# Reading a Nanobody Interface on a UPF0033 Domain-Containing Protein

The target is a UPF0033 domain-containing protein from Gammaproteobacteria: MQELNFMGMKCPKPLYELQKFLKNNSQCSTFKVFCDDKNAIGDFKSFEDFGVIKINSTNKKDNVIIFEITRAQQNV

The binder is a nanobody, which starts as: EVQLVESGGGLVQPGGSLRLSCAASGRIDGFSSFGWYRQAPGKGRELVAGISDDNTNGGYADSVKGRFTISRDNAKNTLYLQMNSLRPEDTAVYYCAFLVIYITWNIFFKHYYWGQGTLVTVSS

Backbone model:
């Protein structure tokens, strides 16, 4: 499972980098994201609200927030 | 500044079809995600369908899968929602929305743009 290290980023930079990753890595369907800005929870929920991703889990360990994310499928 | 204008709503019988359009004006540099939301009277706003700006990511609410199709015409800056097999419970005001993420002066910004809404009524 691919892992994205967004530690040290302040929102909304993690959201920008996530969108960039999704655009450049269309084959990767499920991945983990590591953040230390708690505002990323709300930002990533924005992508889930728009149907871009599904957040499978959100776990906190110490100062690290770990998201497991599946990209939503779309054919156009 | 981005302005969104929805059109295509109206009254339709159950089983019918409508196509909603959302015309965007203005210029945005950055990454965008596009969505259709709806709000029935007395209820909260819910996502209907979403799509990324490169069409590689998106999805539908379970209640509309197989009946609704989101699409974009990049040349016209227009977002569409084709609604087939309409049911009375699809009655709502439908809103288009853009979520834009951009950078300027090394600062990242997130902004939502919303249209005014277009009413869809599904009734005998």
């Amino acid at each position: 499972m691919q892992e994205l290290n967004f530690m040290g980023m302040k929102c909304p930079k993690p959201l920008y980098e996530l969108q960039k990753f999704l655009k450049n890595n269309s084959q990767c369907s499920t991945f983990k994201v590591f953040c230390d800005d708690k505002n990323a929870i709300g930002d990533f929920k924005s992508f889930e609200d728009f149907g871009v991703i599904k957040i499978n889990s959100t776990n906190k360990k110490d100062n690290v927030i770990i998201f497991e994310i599946t990209r939503a499928q779309q054919n156009v | 500044e981005v302005q969104l204008v929805e059109s295509g709503g109206g009254l339709v019988q159950p089983g019918g079809s409508l196509r909603l359009s959302c015309a965007a004006s203005g210029r945005i540099d950055g990454f965008s995600s596009f969505g259709w939301y709806r709000q029935a009277p007395g209820k909260g706003r819910e996502l209907v369908a979403g799509i990324s700006d490169d069409n590689t990511n998106g999805g539908y609410a379970d209640s509309v899968k197989g009946r609704f199709t989101i699409s974009r015409d990049n040349a016209k800056n227009t977002l569409y929602l084709q609604m087939n097999s309409l049911r009375p419970e699809d009655t709502a005001v439908y809103y288009c929305a853009f979520l834009v993420i951009y950078i300027t002066w090394n600062i990242f910004f997130k902004h939502y743009y919303w249209g005014q809404g277009t009413l869809v009524t599904v009734s005998s």

Everything below, from the shapes of the complexes to the verdicts on binding, is computed by structure prediction, not measured in a laboratory.

## The first and third binding loops

The first variant joins two edits, Ser32Tyr in the first binding loop (CDR1) and Gly50Tyr at the start of the second (CDR2), with residues numbered straight along each chain. The starting design has no confidently predicted placement on the target, so neither old residue can be assigned a contact. Together the edits are predicted to be harmful, and the starting design remains the working design. The new tyrosines have no reliable placement either, so the contacts offer no explanation.

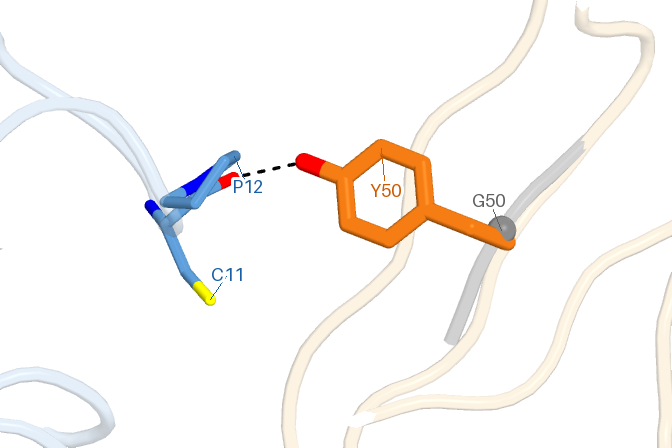
Gly50Tyr in close-up, with the old side chain gray, the new one orange and the target's Cys11 and Pro12 blue; the old binder is laid onto the new pose. Here and below, any dashes link polar atoms that lie close in one sampled model; the discussion ignores those that don't recur across predictions.

Next come Phe34Tyr in CDR1 and Tyr112Arg near the end of the third loop (CDR3). The first adds a hydroxyl to an aromatic ring; the second swaps a ring for a positive charge. Contacts of the old residues are still unknown. The pair is predicted to be harmless, neither gain nor loss, and is not carried forward. With no dependable pose, the reason stays open.

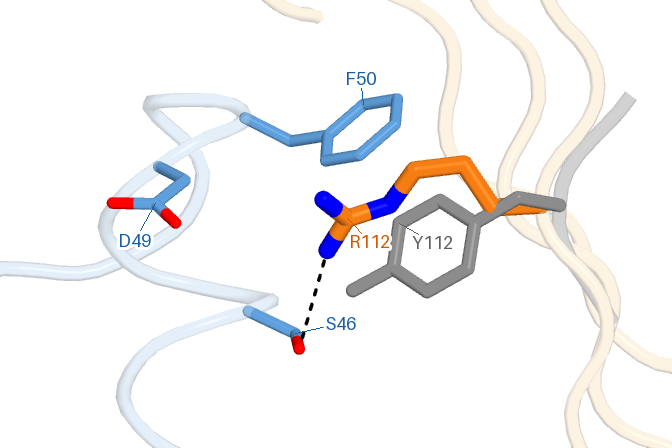
Tyr112Arg in close-up, with the target's Ser46, Asp49 and Phe50.

Leu99Asn is a single edit in CDR3, trading a greasy side chain for a polar one of similar size. What Leu99 touches cannot yet be said. On its own, this edit is predicted to be harmful, and the working design keeps Leu99. Lost greasy character is a possible cause, but no trustworthy contact supports it.

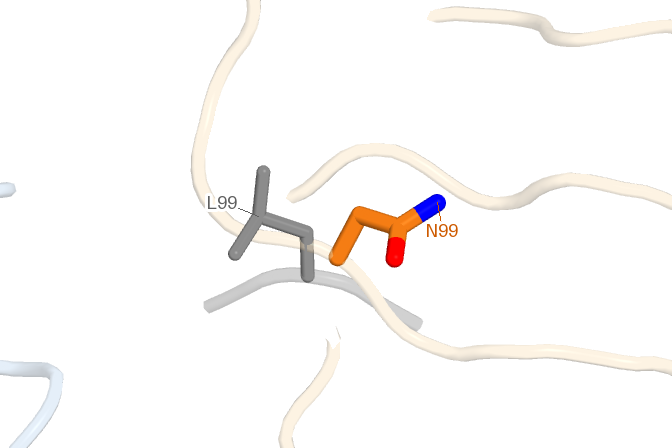
Leu99Asn in close-up, the old binder laid onto the new pose; no target residue is close enough to be drawn.

Back in CDR1, Ser32Gly removes a small side chain while Ser33Arg introduces a long, charged one. Neither serine has a dependable contact to lose. The prediction for the pair is harmful, so both serines stay. The model again gives no firm placement, and the two effects cannot be separated.

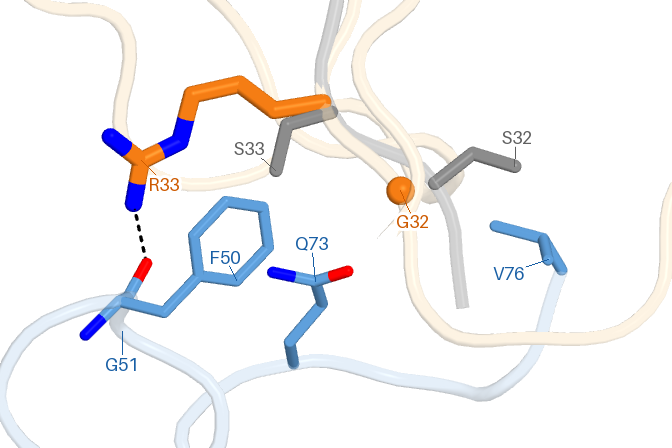
Ser33Arg and Ser32Gly in close-up, the old binder laid onto the new pose, with the target's Phe50, Gly51, Gln73 and Val76.

The same position now receives a different side chain: Ser33Ile, alone, replaces a small polar residue with a branched greasy one. Ser33 still has no readable contact. This edit is predicted to be hugely helpful, and Ile33 enters the working design. The complex now has a confident pose, in which Ile33 sits against the target's Phe47, Phe50 and Val52. A greasy side chain probably suits this greasy patch better than serine's hydroxyl.

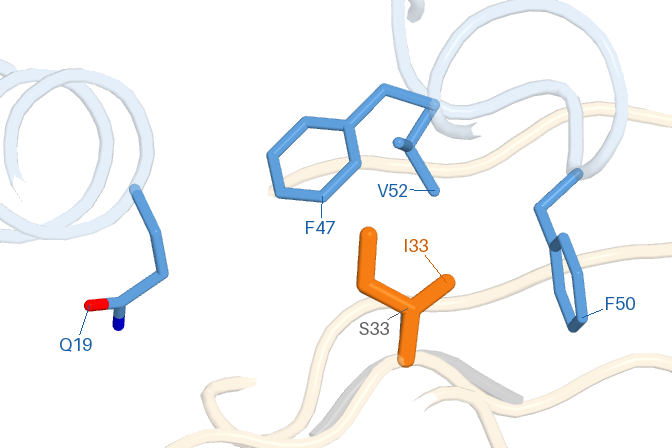
Ser33Ile in close-up, with the target's Gln19, Phe47, Phe50 and Val52.

With contacts now readable, Leu99 in CDR3 is seen resting on the target's Phe47 and Phe50. The edit is Leu99Lys, alone. It is predicted to be severely harmful, and Leu99 stays. The confident pose disappears, perhaps because lysine brings a charge to a spot where leucine met two aromatic rings.

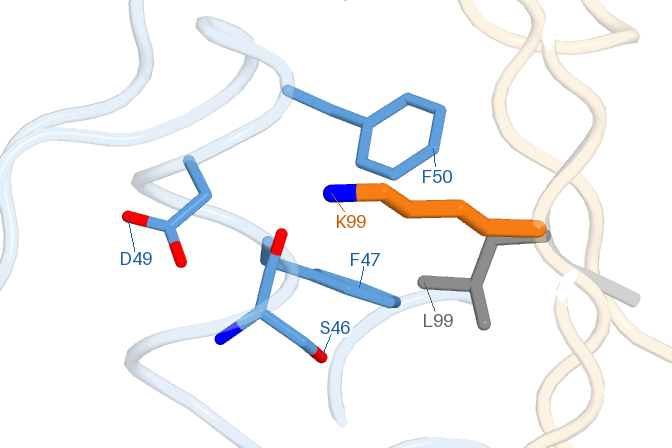
Leu99Lys in close-up, the variant laid onto the earlier design's pose, with the target's Ser46, Phe47, Asp49 and Phe50.

## The outer edge of the second loop

Gly58, late in CDR2, shares a backbone-to-backbone hydrogen bond with the target's Ala72. Gly58Asp gives it an acidic side chain. The edit is predicted to be harmless, with no clear change, and glycine is kept. Asp58 retains the backbone bond, and its side chain adds a hydrogen bond to the backbone of Gln74 and contact with that residue; the binder's Tyr60 also reaches Gln74. Why these extra contacts bring no predicted benefit is not evident.

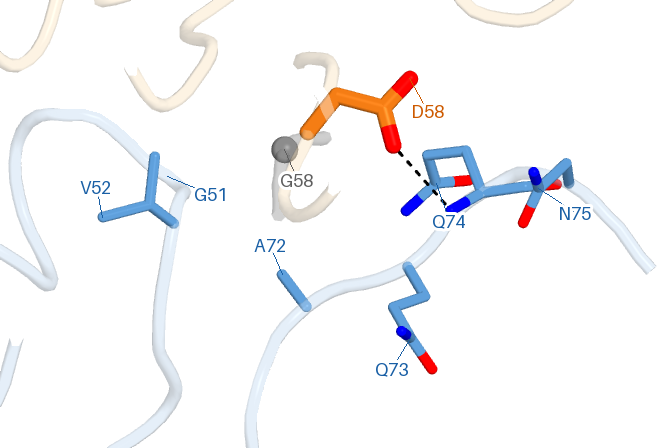
Gly58Asp in close-up, with the target's Gly51, Val52, Ala72, Gln73, Gln74 and Asn75.

The next variant pairs Gly58Lys with Lys110Ile in CDR3. Gly58 has its backbone bond to Ala72, while Lys110 lies against the target's Pro12 and Asp43 and forms a salt bridge with Asp43. Predicted to be harmful as a pair, the edits are dropped. Lys58 makes only marginal contact with Ala72, Gln73 and Gln74, and Ile110 settles on Pro12 and Leu15. Losing the charge pairing with Asp43 probably contributes, though the lost backbone bond may matter as much.

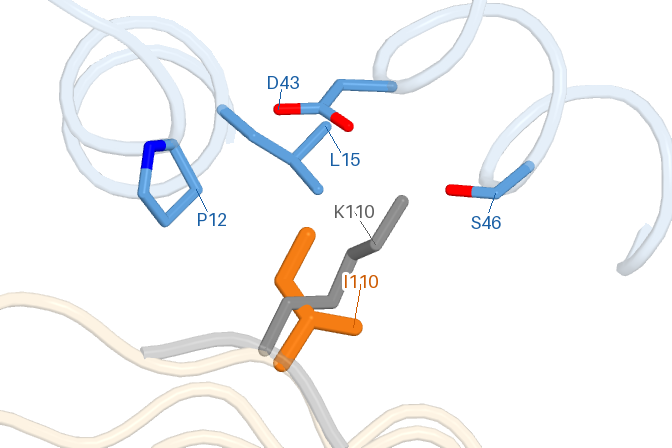
Lys110Ile in close-up, with the target's Pro12, Leu15, Asp43 and Ser46.

Asp54Gly and Tyr112Asn are tried together. In the working design, Asp54 in CDR2 rests against the target's Lys23, and Tyr112 in CDR3 lies on Phe50. The combination is predicted to be very harmful, so both old residues remain. No confident pose survives. Glycine has no side chain to offer Lys23, and asparagine lacks the tyrosine ring that met Phe50; either loss could be responsible.

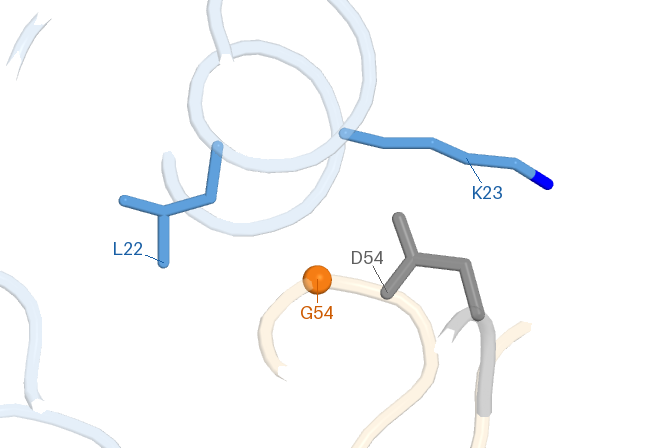
Asp54Gly in close-up, the variant laid onto the earlier design's pose, with the target's Leu22 and Lys23.

## The first loop and the backbone edge

Two greasy-for-greasy edits follow in CDR1: Phe31Ile and Phe34Met. Phe31 contacts the target's Gln19 and Phe47; Phe34 only grazes Phe50. The pair is predicted to be helpful, and both edits join the working design. Ile31 now meets Tyr16 and Gln19, while Met34 still grazes Phe50. The smaller Ile31 may fit better beside the helix, but the two edits are not tested apart.

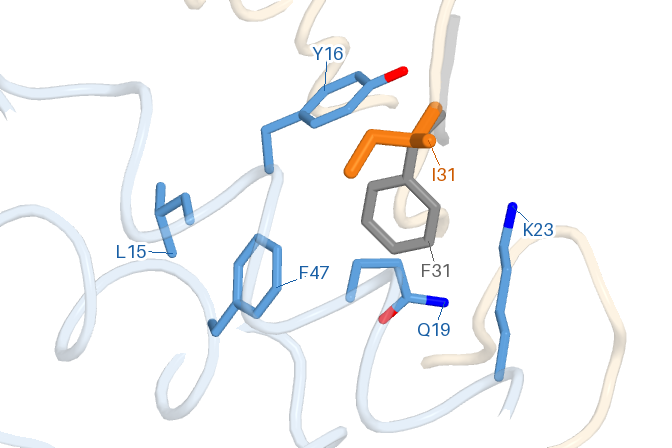
Phe31Ile in close-up, with the target's Leu15, Tyr16, Gln19, Lys23 and Phe47.

Gly58Pro and Gly59Asp alter neighbouring glycines in CDR2. Each glycine has a backbone-to-backbone hydrogen bond: Gly58 with the target's Ala72, Gly59 with Gly51. This variant is predicted to be profoundly harmful, and the glycines stay. The confident pose is gone. Proline's rigid ring may disturb the backbone pairing, though the new aspartate could also be at fault.

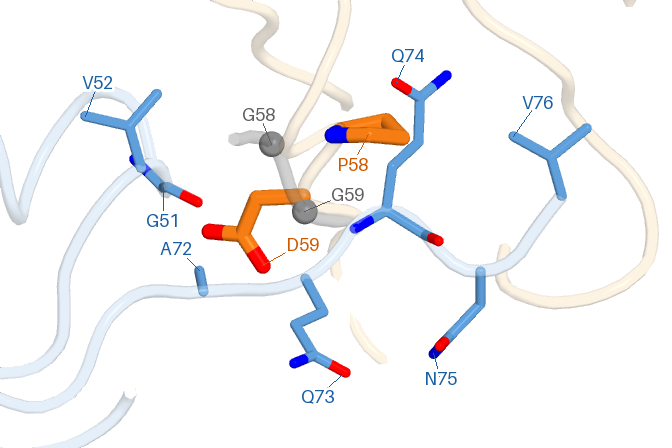
Gly58Pro and Gly59Asp in close-up, the variant laid onto the earlier design's pose, with target residues Gly51, Val52, Ala72, Gln73, Gln74, Asn75 and Val76.

Ile31Leu and Gly58Thr come next. Ile31 touches the target's Tyr16 and Gln19, and Gly58 still bonds to Ala72 through its backbone. Their combined effect is predicted to be harmful, so neither is kept. Leu31 keeps its old contacts and adds Lys20. Thr58 moves its backbone bond to Gln73 and touches Asn75. Elsewhere, Ser32 gains a backbone hydrogen bond to Gln19 and Asp53 touches that residue, but Gly59 loses its bond with Gly51. That lost pairing may outweigh the gains.

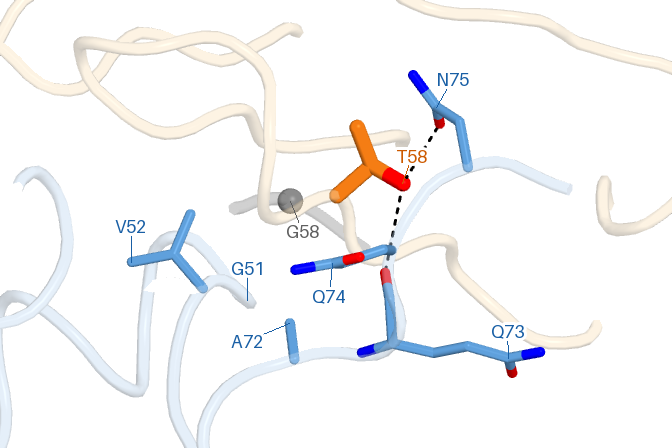
Gly58Thr in close-up, with the target's Gly51, Val52, Ala72, Gln73, Gln74 and Asn75.

## The centre, where the loops meet Phe50

Gly50Tyr returns, now with Tyr112Ser. The binder's Gly50 lightly touches the target's Phe50 and Val52, and Tyr112 lies on Phe50. Together the edits are predicted to be gravely harmful; the working design is unchanged. The pose loses its confidence. Tyrosine may be too bulky for the glycine's place, while serine gives up a large aromatic surface, and the variant cannot tell these apart.

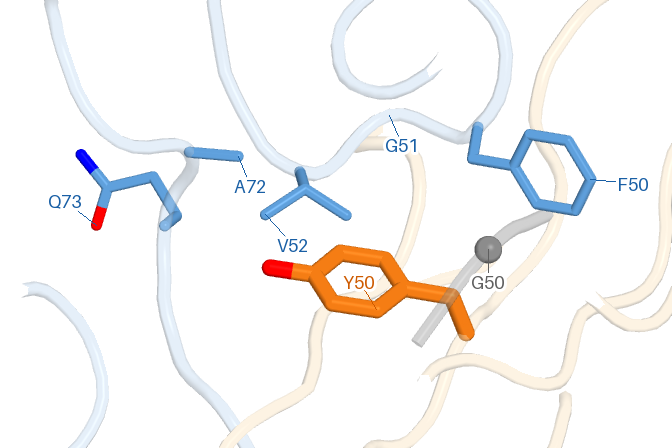
Gly50Tyr in close-up, with the target's Phe50, Gly51, Val52, Ala72 and Gln73.

Ser52Thr in CDR2 is paired with Tyr112Leu. Ser52 has slight contact with the target's Gln19 and Val52; Tyr112 rests on Phe50. This pair is predicted to be helpful, and both edits are carried forward. Thr52 sits more fully against Gln19 and Val52, Leu112 still covers Phe50, and the side chain of Asn57 gains a hydrogen bond to the backbone of Val52. Threonine's extra methyl group plausibly accounts for the fuller contact at position 52, but the benefit belongs to the pair.

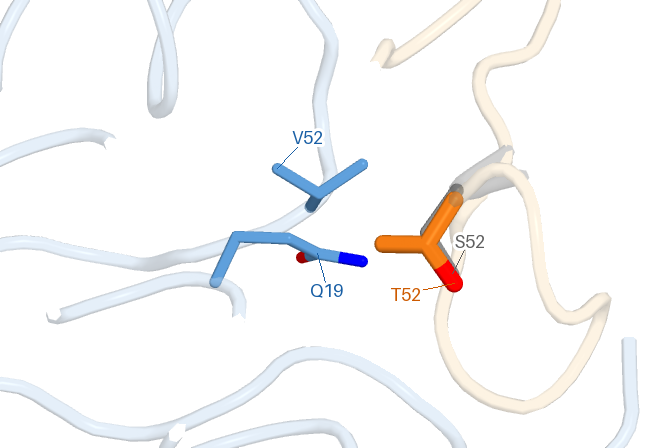
Ser52Thr in close-up, with the target's Gln19 and Val52.

Ile51Val trims a CDR2 side chain, and Ile101Phe enlarges one in CDR3. Ile51 grazes the target's Val52 and Val76; Ile101 nestles among Pro12, Leu15, Tyr16 and Phe47. The outcome is predicted to be harmful, and both isoleucines stay. Phe101 keeps Leu15 and Phe47 but exchanges Pro12 and Tyr16 for Asp43 and Ser46. Val51 makes only light contacts. Asp54 gains a hydrogen bond to Gln19 but leaves Lys23, while Ile33 loses Val52 and Leu99 loses Phe47. The bulkier phenylalanine may push its neighbours out of place.

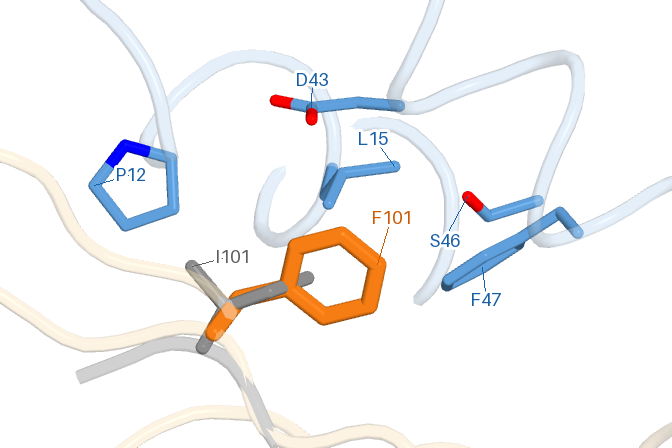
Ile101Phe in close-up, the old binder laid onto the new pose, with the target's Pro12, Leu15, Asp43, Ser46 and Phe47.

Met34Tyr and Gly50Val both change residues near the target's Phe50. Met34 only skims it, and the binder's Gly50 lightly touches it and Val52. The prediction is strongly harmful, and the edits are discarded. No confident pose remains. Added bulk at Gly50 is one plausible cause; the new tyrosine is another.

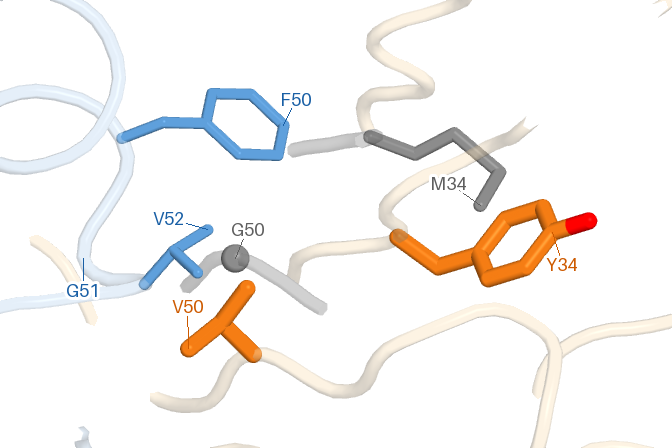
Gly50Val and Met34Tyr in close-up, with the target's Phe50, Gly51 and Val52.

## The polar rim and the greasy patch

Two edits seen earlier in other settings now meet: Gly58Thr and Leu99Lys. In the current working design, Gly58 has a backbone-to-backbone hydrogen bond with the target's Gln73, and Leu99 rests on Phe47 and Phe50. The pair is predicted to be helpful, and both edits are kept. The binder shifts on the target. Thr58 forms hydrogen bonds to Gln74 through both backbone and side chain; Lys99 forms one to Ser46 and still touches Phe50. Ile31 gains Leu15, Thr52 gains Phe47, and Gly50 gains a backbone-to-backbone bond with Phe50. In exchange, Ile31 and Thr52 leave Gln19, and Asp54 leaves Lys23. New polar partners may explain why these side chains are tolerated here, but neither edit can claim the gain.

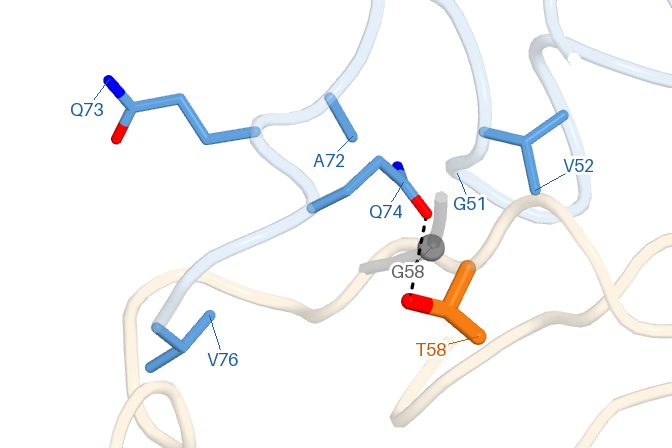
Gly58Thr in close-up, with the target's Gly51, Val52, Ala72, Gln73, Gln74 and Val76.

Ile33Asn puts a polar side chain where isoleucine meets the target's Phe47, Phe50 and Val52. With it comes Gly59Trp, at a glycine that skims Phe50, Gly51, Val52 and Ala72. The two are predicted to be extremely harmful, and the working design stands. Its confident pose is lost. Asparagine is a poor match for a greasy patch, and tryptophan is far larger than glycine; both may contribute.

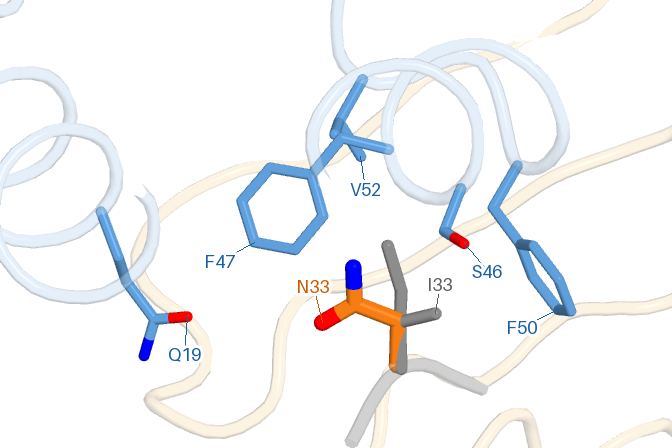
Ile33Asn in close-up, the variant laid onto the earlier design's pose, with the target's Gln19, Ser46, Phe47, Phe50 and Val52.

The best design overall is therefore the one carrying Phe31Ile, Ser33Ile, Phe34Met, Ser52Thr, Gly58Thr, Leu99Lys and Tyr112Leu, predicted to bind far better than the start: EVQLVESGGGLVQPGGSLRLSCAASGRIDGISIMGWYRQAPGKGRELVAGITDDNTNTGYADSVKGRFTISRDNAKNTLYLQMNSLRPEDTAVYYCAFKVIYITWNIFFKHLYWGQGTLVTVSS

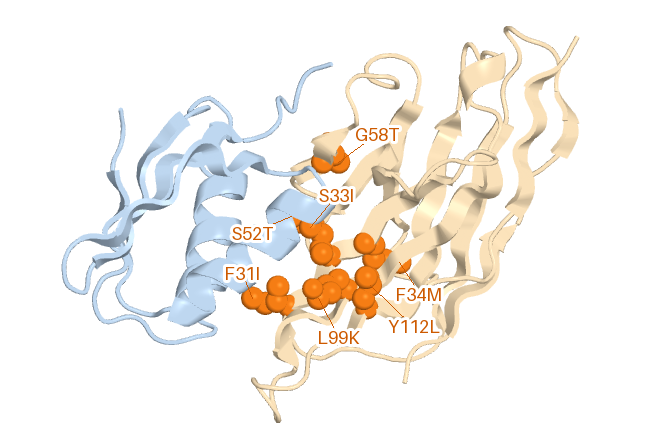
The whole final complex, target pale blue and binder pale orange, with the side chains that differ from the start as orange spheres.

## What this target wants from a binder

The predictions favor a greasy centre facing the target's Phe47, Phe50 and Val52. Position 33 gives the clearest lesson: isoleucine helps greatly on its own, whereas arginine and asparagine appear only in harmful pairs. At 112, leucine belongs to a helpful pair and covers Phe50; asparagine and serine belong to harmful ones, though arginine seemed harmless before the pose was confident. Isoleucine at 31 and 101 suits the surface around Leu15, with larger phenylalanine at 101 disfavored in company with another edit.

Around that centre, the predictions favor polar partners: Lys110 for the target's Asp43, and Asp53 and Asp54 for Gln19. Small residues look safest at positions 50 and 59, where every larger replacement lands in a harmful variant, though never alone.

Positions 58 and 99 call for caution. Threonine at 58 is in one harmful pair and one helpful one, while lysine at 99 is very harmful alone in an earlier design yet part of a helpful pair later. An edit's value depends on the design around it, so such positions are worth testing again, singly, whenever the pose changes.